Client: The target is UPF0102 protein A2Y75_05865, from Actinomycetota.

Target sequence: MRNMGLRQIGIAGEDKACRFLRWHGYHILERNYRSPFGELDIIASRGKWLVFCEVKARSSGERDMALAAVDGTRQQRMARAASHYLSAKGNNEKDCRFDVIALLKDGAKWRIEHVKDAFEVSQS

Starting nanobody: EVQLVESGGGLVQPGRSLTLSCAASGFTFSIVEMGWYRQAPGKQRELVAAILDDFIIYADSVKGRFTISRDNAKNSIYLQMNSLRPEDTALYYCAAIYIGSWTQYWGQGTQVTVSS

This is the structural model for those sequences.
Amino acid sequence: MRNMGLRQIGIAGEDKACRFLRWHGYHILERNYRSPFGELDIIASRGKWLVFCEVKARSSGERDMALAAVDGTRQQRMARAASHYLSAKGNNEKDCRFDVIALLKDGAKWRIEHVKDAFEVSQS
Amino acid sequence: EVQLVESGGGLVQPGRSLTLSCAASGFTFSIVEMGWYRQAPGKQRELVAAILDDFIIYADSVKGRFTISRDNAKNSIYLQMNSLRPEDTALYYCAAIYIGSWTQYWGQGTQVTVSS
Repeated sequence: MRNMGLRQIGIAGEDKACRFLRWHGYHILERNYRSPFGELDIIASRGKWLVFCEVKARSSGERDMALAAVDGTRQQRMARAASHYLSAKGNNEKDCRFDVIALLKDGAKWRIEHVKDAFEVSQS
Repeated sequence: EVQLVESGGGLVQPGRSLTLSCAASGFTFSIVEMGWYRQAPGKQRELVAAILDDFIIYADSVKGRFTISRDNAKNSIYLQMNSLRPEDTALYYCAAIYIGSWTQYWGQGTQVTVSS
């Protein structure tokens, strides 16, 4: 059974994450970047940073802290997609960072948390 | 054409309050997000506050002291600035961003000076 509500919540969350980043001075470089081995929700830059973002959007307030976590399998998929982006898009002189933007729809309001440097890829 | 007109700046003593206003005109629908930036001499422009359709952003340096609000009927936003400090001295810019196109609009700025 297809759930259009869940897809729409994810799309709305990604749009809000992009708007949040734009107001904080980030330039949005890519959305929904796909590679053979992984995906990235948002690729953005600000100053010396090139940032690979995971967007997590839910409609429950009870999951705020757990919402920011990215499991090891997802981390590996993001790291592979980031490597693909870097090799395909040319030289990168910026420092790389993996962030999570956690959005929780609580009734009519959204809560948003930007977790900078949410995990490290030690074997980069 | 979108136009943004700021008002309410001035010289105030530390600890006092000031309210900035920004009136917007010329946008064709309610898909415009609005906010305030500031730029102090010798510093980069920084976000102060933004009001989106269903959430508000504040810079950490102003949380608890500043409040942004929006009156859609007047196409205006306001920044209530309480407990002003000398480091709040800056040129304050109203900004608007169209959601769909990311087009960004800026006002001319209104000066806030906090000094004894």

Consultant: All structures and binding effects here come from a model's assessment of the interface, not from measurement.

Client: Numbering each chain sequentially, what do the binder substitutions L52Q and I99D do?

Consultant: Predicted affinity falls sharply. In the starting design, our template, L52 in CDR2 rests against target R19, which I99 in CDR3 only grazes. Making both polar may remove useful nonpolar contact, but the candidate has no reliable pose to check this against.

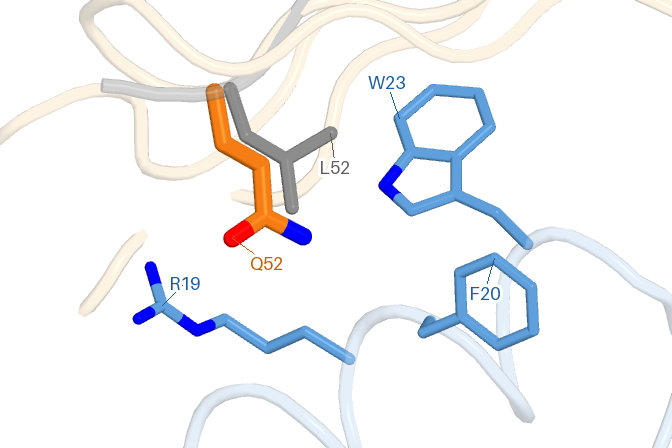
L52Q overlaid on the template pose near target R19, F20 and W23, with the old side chain gray, the new one orange and target residues blue. These views use one predicted model apiece and draw its polar contacts as dashes; a bond that most other predictions lack is treated as absent in the text.

Client: What about E33P, A50S, I57F and A95K?

Consultant: This candidate underperforms badly in silico. All four original residues touch target W23, and E33 in CDR1 also forms a salt bridge with target R19. No dependable pose emerges, but proline cannot keep that bridge, and lysine may crowd the tryptophan.

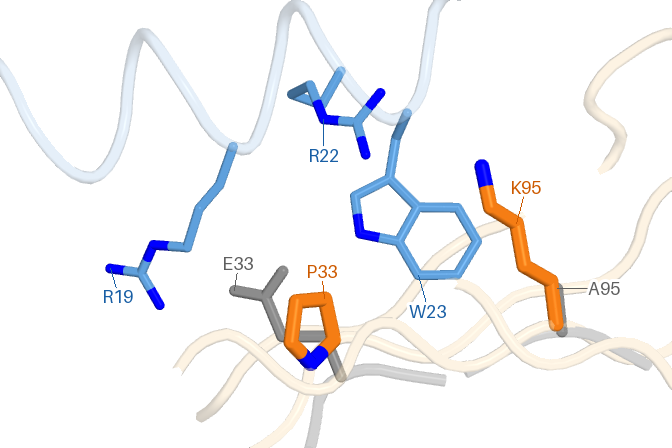
E33P and A95K overlaid on the template pose, with target R19, R22 and W23.

Client: And E33L with F55Y?

Consultant: Predicted affinity drops steeply. Leucine cannot reproduce E33's salt bridge or its hydrogen bond to target W23. Tyrosine adds a hydroxyl where F55, in CDR2, nestles among target K16, F20, W110 and I112. With the new pose uncertain, either could be responsible.

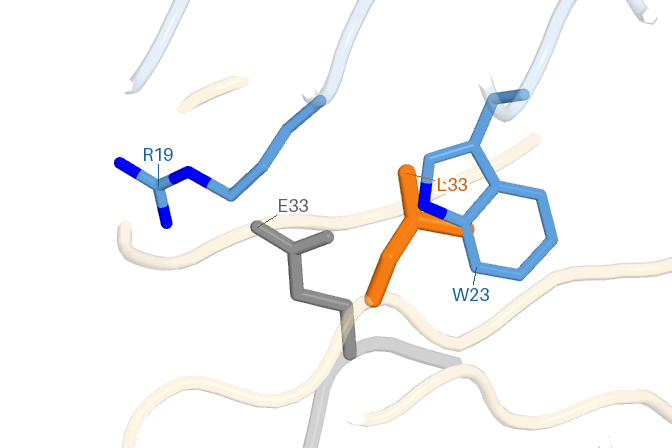
E33L on the template pose, beside target R19 and W23.

Client: Suppose E33L comes with D54K instead?

Consultant: That also underperforms by a wide margin in silico. D54 in CDR2 pairs with target K16, so the candidate removes two acids facing basic residues and adds a positive charge. Repulsion is plausible, though the model cannot place this binder reliably.

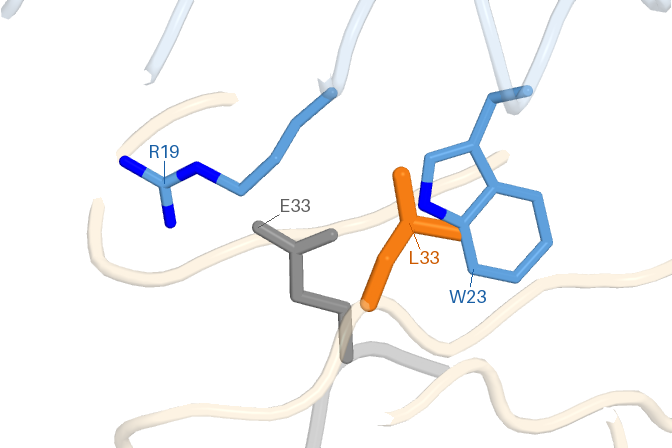
This candidate's E33L on the template pose, with target R19 and W23.

Client: How do D54I and A95W fare?

Consultant: Predicted affinity falls. Isoleucine gives up the bridge to target K16, while tryptophan adds bulk where the small CDR3 residue A95 meets target W23. No trustworthy pose shows which matters more.

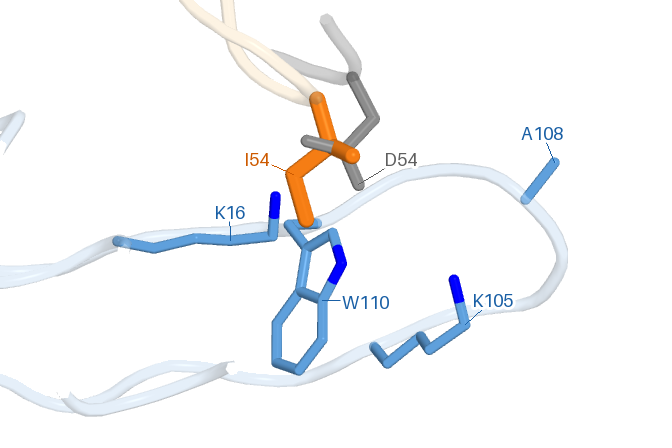
D54I on the template pose, near target K16, K105, A108 and W110.

Client: What happens with D53P, I57L, I97L and W102N?

Consultant: Predicted affinity is essentially unchanged, so the template stays. L57 keeps contact with target F20 and W23, and L97 with W23, as suits conservative hydrophobic swaps. P53 loses the salt bridges to target K16 and R19, and N102 scarcely reaches target R22, where W102 rests. The contacts do not explain why these losses are tolerated.

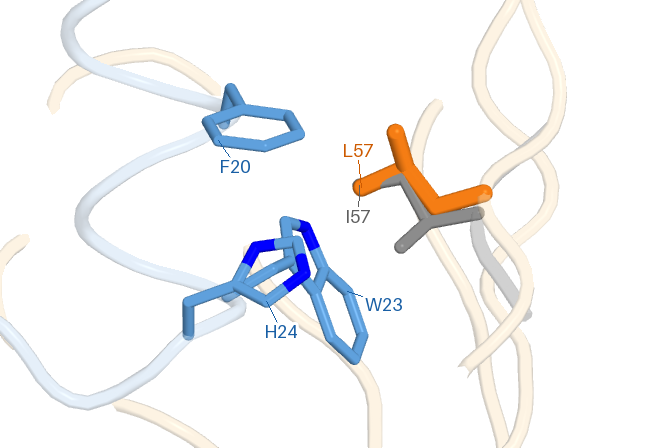
I57L beside target F20, W23 and H24.

Client: And changing CDR2 with L52I, D53Y, D54R and F55S?

Consultant: The candidate heavily underperforms in silico and has no convincing pose. The template's loop offers two acids to target K16 and R19, flanked by hydrophobic contacts. Removing both acids and adding arginine probably suits that basic patch poorly.

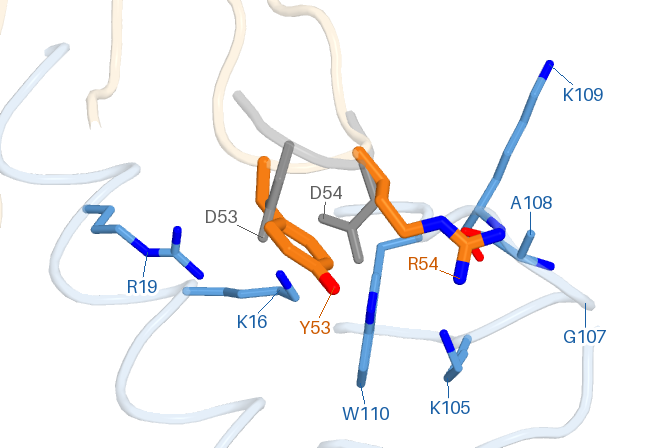
D53Y and D54R on the template pose, with target K16, R19 and W110 among the residues drawn.

Client: What does E33L do alongside G35V?

Consultant: Predicted affinity falls, and the binder adopts a different pose. L33 now lies against target F37 and S83, while V35 brushes target S87. Losing the acid and enlarging a CDR1 glycine close to target W23 may disfavor the original site.

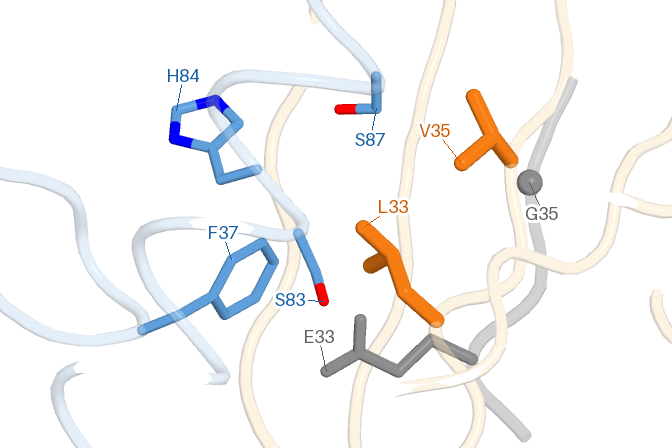
E33L and G35V near target F37, S83, H84 and S87, with the template overlaid on the candidate's pose.

Client: How about E33W and I97F?

Consultant: There is a large fall in predicted affinity. Both original residues touch target W23, so larger rings may crowd it, and the acid facing target R19 is gone again. The binder's placement is too uncertain to confirm either idea.

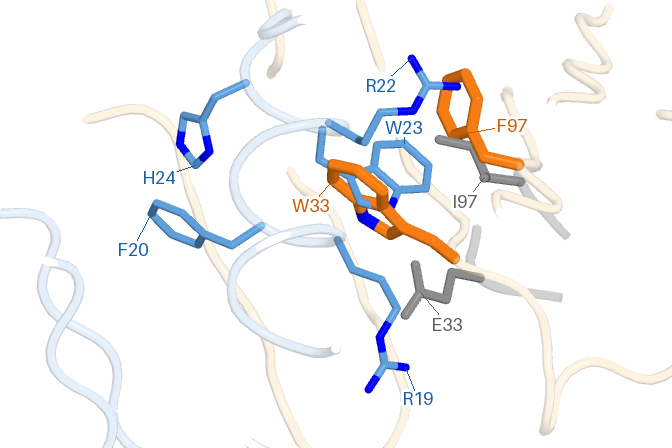
E33W and I97F on the template pose, with target R19, F20, R22, W23 and H24.

Client: And F55L with W102N?

Consultant: This candidate outperforms the template in silico and replaces it. L55 keeps the hydrophobic contacts with target W110 and I112 but leaves K16 and F20. N102 only skims target R22, and binder I57 loses contact with target W23. These losses do not explain the gain, and neither substitution is tested alone.

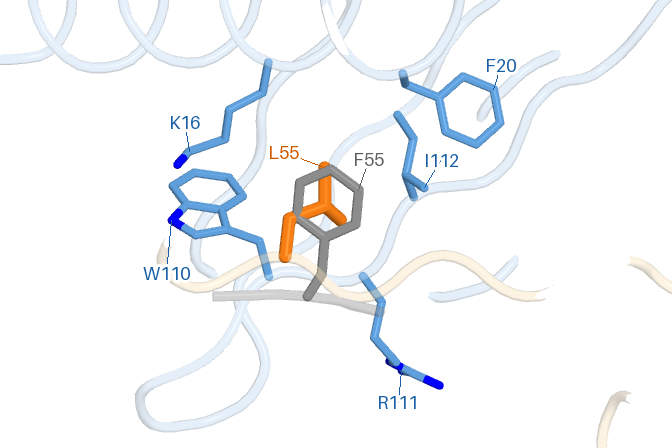
F55L among target K16, F20, W110, R111 and I112.

Client: On that template, what do E33D and T103D do?

Consultant: Predicted affinity rises, and both carry forward. The shorter D33 retains the bridge to target R19 and still touches W23, though without the hydrogen bond. Binder position 103 has no steady contact before or after. Elsewhere, D54 gains a bridge to target K105, I57 reaches target H24, and I97 reaches target R22. The binder may settle differently, or extra negative charge may suit this basic surface.

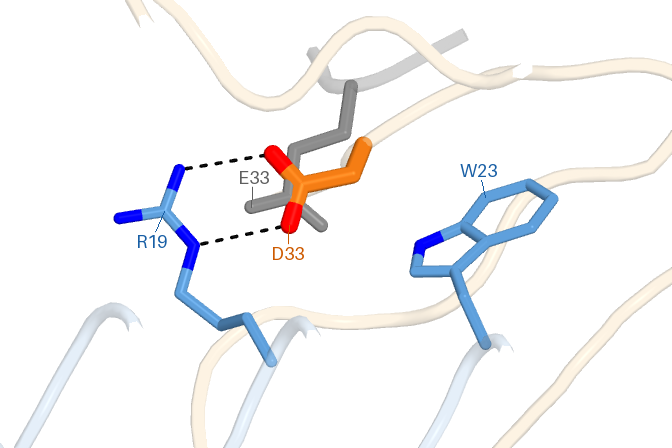
E33D beside target R19 and W23.

Client: What about M34Y, L55D, I97N and Y98E?

Consultant: Together they outperform in silico, giving a new template. L55, which at this stage touches target K16, W110 and I112, becomes an aspartate that bridges to K16, lies against K109 and W110, and hydrogen-bonds to the W110 backbone. Its neighbor D54 gives up its bonds to target K16, K105 and W110 and rests on A108.

In CDR3, N97 keeps contact with target R22 and W23, while E98 and D103 gain backbone hydrogen bonds to R22. Y34, like the methionine, hardly meets target W23. The new polar contacts may explain the gain, but no single substitution can take the credit.

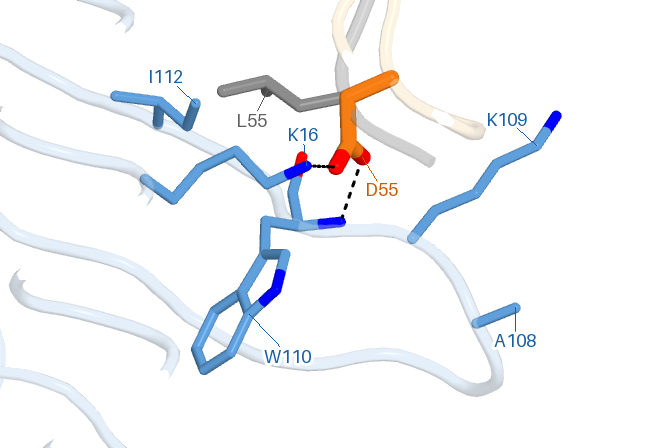
L55D with target K16, A108, K109, W110 and I112.

Client: How do A50M and I99E compare with that?

Consultant: Predicted affinity falls a long way. A50 in CDR2 touches target W23, and methionine reaches F20 too, but binder L52 loses target R19 and W23, and D54 loses target A108. E99 abandons I99's contact with target R19, although N102 gains a hydrogen bond to target R22. Methionine may displace its neighbors, and an acid near arginine evidently need not form a salt bridge.

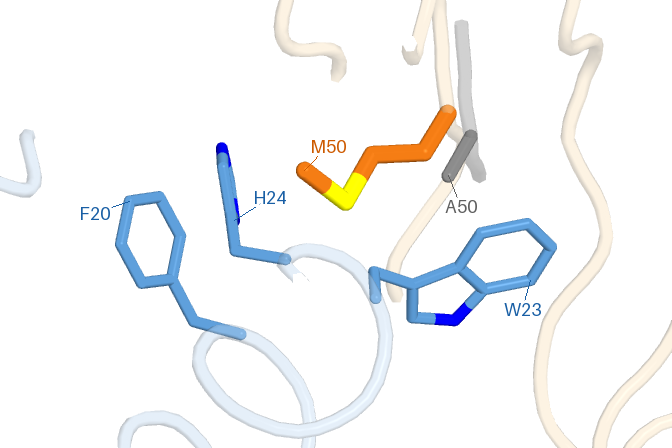
A50M beside target F20, W23 and H24.

Client: And Y34R, D53I, D55E and D103T?

Consultant: This set underperforms severely in silico, with no reliable pose. It removes D53's bridges to target K16 and R19, lengthens the well-connected D55, and replaces D103 beside target R22. With arginine added too, the binder is less negative, which may hurt here.

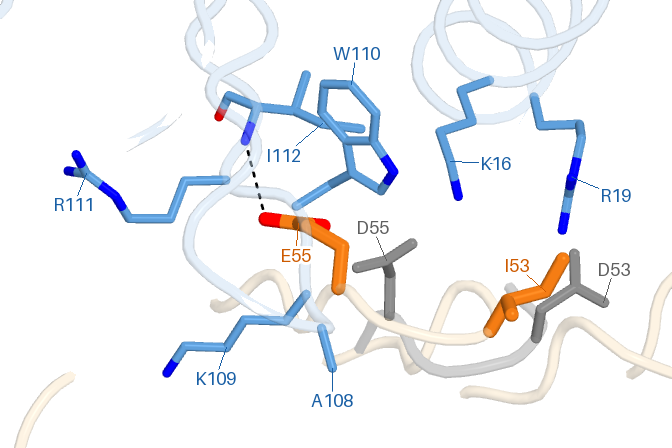
D55E and D53I with nearby target residues, including K16, R19, K109 and W110.

Client: What comes of L52R, D54S, D55N and I99L?

Consultant: Predicted affinity plunges. L52 lies against target K16, R19 and W23, so arginine would bring like charges together, while S54 and N55 remove nearby acids. I99L also reshapes a contact with target R19. Charge mismatch is only an inference, as the pose is unresolved.

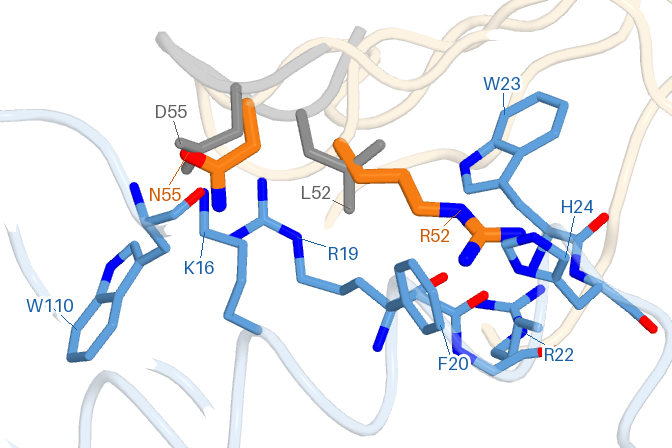
L52R and D55N on the template pose, with target residues including K16, R19, W23 and W110.

Client: And D53W with S101Y?

Consultant: The pair greatly underperforms in silico and cannot be placed with confidence. D53 bridges to target K16 and R19, and S101 in CDR3 has a backbone hydrogen bond to target R22. Since an earlier template tolerates the set containing D53P, added bulk may matter as well as lost charge.

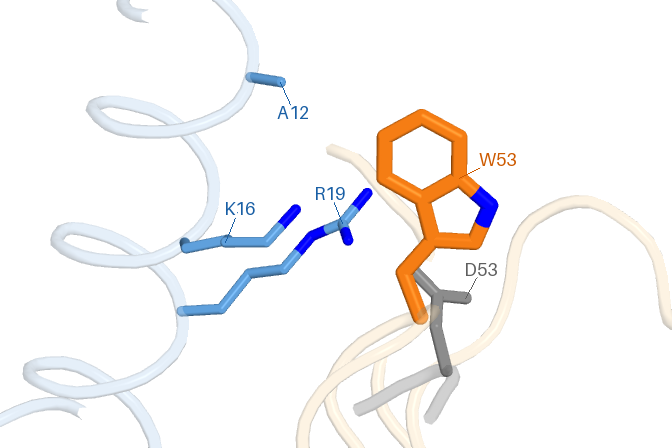
D53W near target A12, K16 and R19.

Client: Which design ranks highest overall?

Consultant: The template carrying E33D, M34Y, F55D (by way of leucine), I97N, Y98E, W102N and T103D. It far outperforms the start in silico, and its interface is predicted with confidence.

Its sequence: EVQLVESGGGLVQPGRSLTLSCAASGFTFSIVDYGWYRQAPGKQRELVAAILDDDIIYADSVKGRFTISRDNAKNSIYLQMNSLRPEDTALYYCAANEIGSNDQYWGQGTQVTVSS

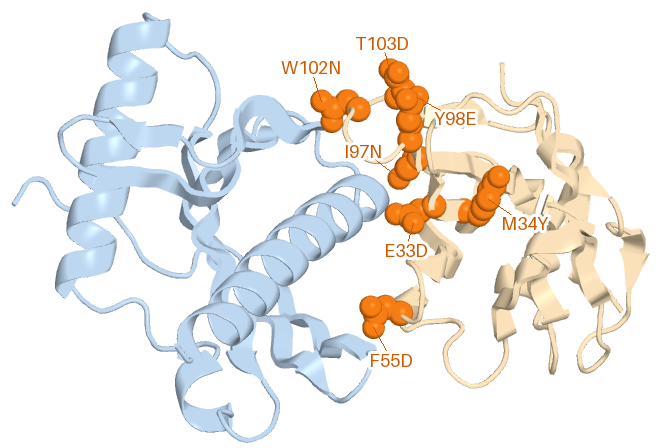
The whole final complex, with the target pale blue, the binder pale orange and side chains that differ from the start as orange spheres.

Client: So what does this target want from a binder?

Consultant: The predictions favor close packing around target W23, with acids facing the basic residues nearby. Binder framework residues Y37 and L47 join A50, L52, A95 and N97 around that tryptophan, with Y37 hydrogen-bonding to its backbone. Hydrophobic I57 covers target F20 and H24, and I99 meets target R19.

Aspartates at binder positions 33, 53 and 55 supply salt bridges to target K16 and R19. In CDR3, E98, S101 and D103 hold target R22 through backbone hydrogen bonds, while polar N102 bonds to target H27 and the I28 backbone.

The predictions also favor keeping an acid at 33, small residues at 50 and 95, and aliphatic ones at 52 and 99, and avoiding positive charge in CDR2 or large rings at 53. Every candidate combines substitutions, so these preferences are inferred from patterns across the series.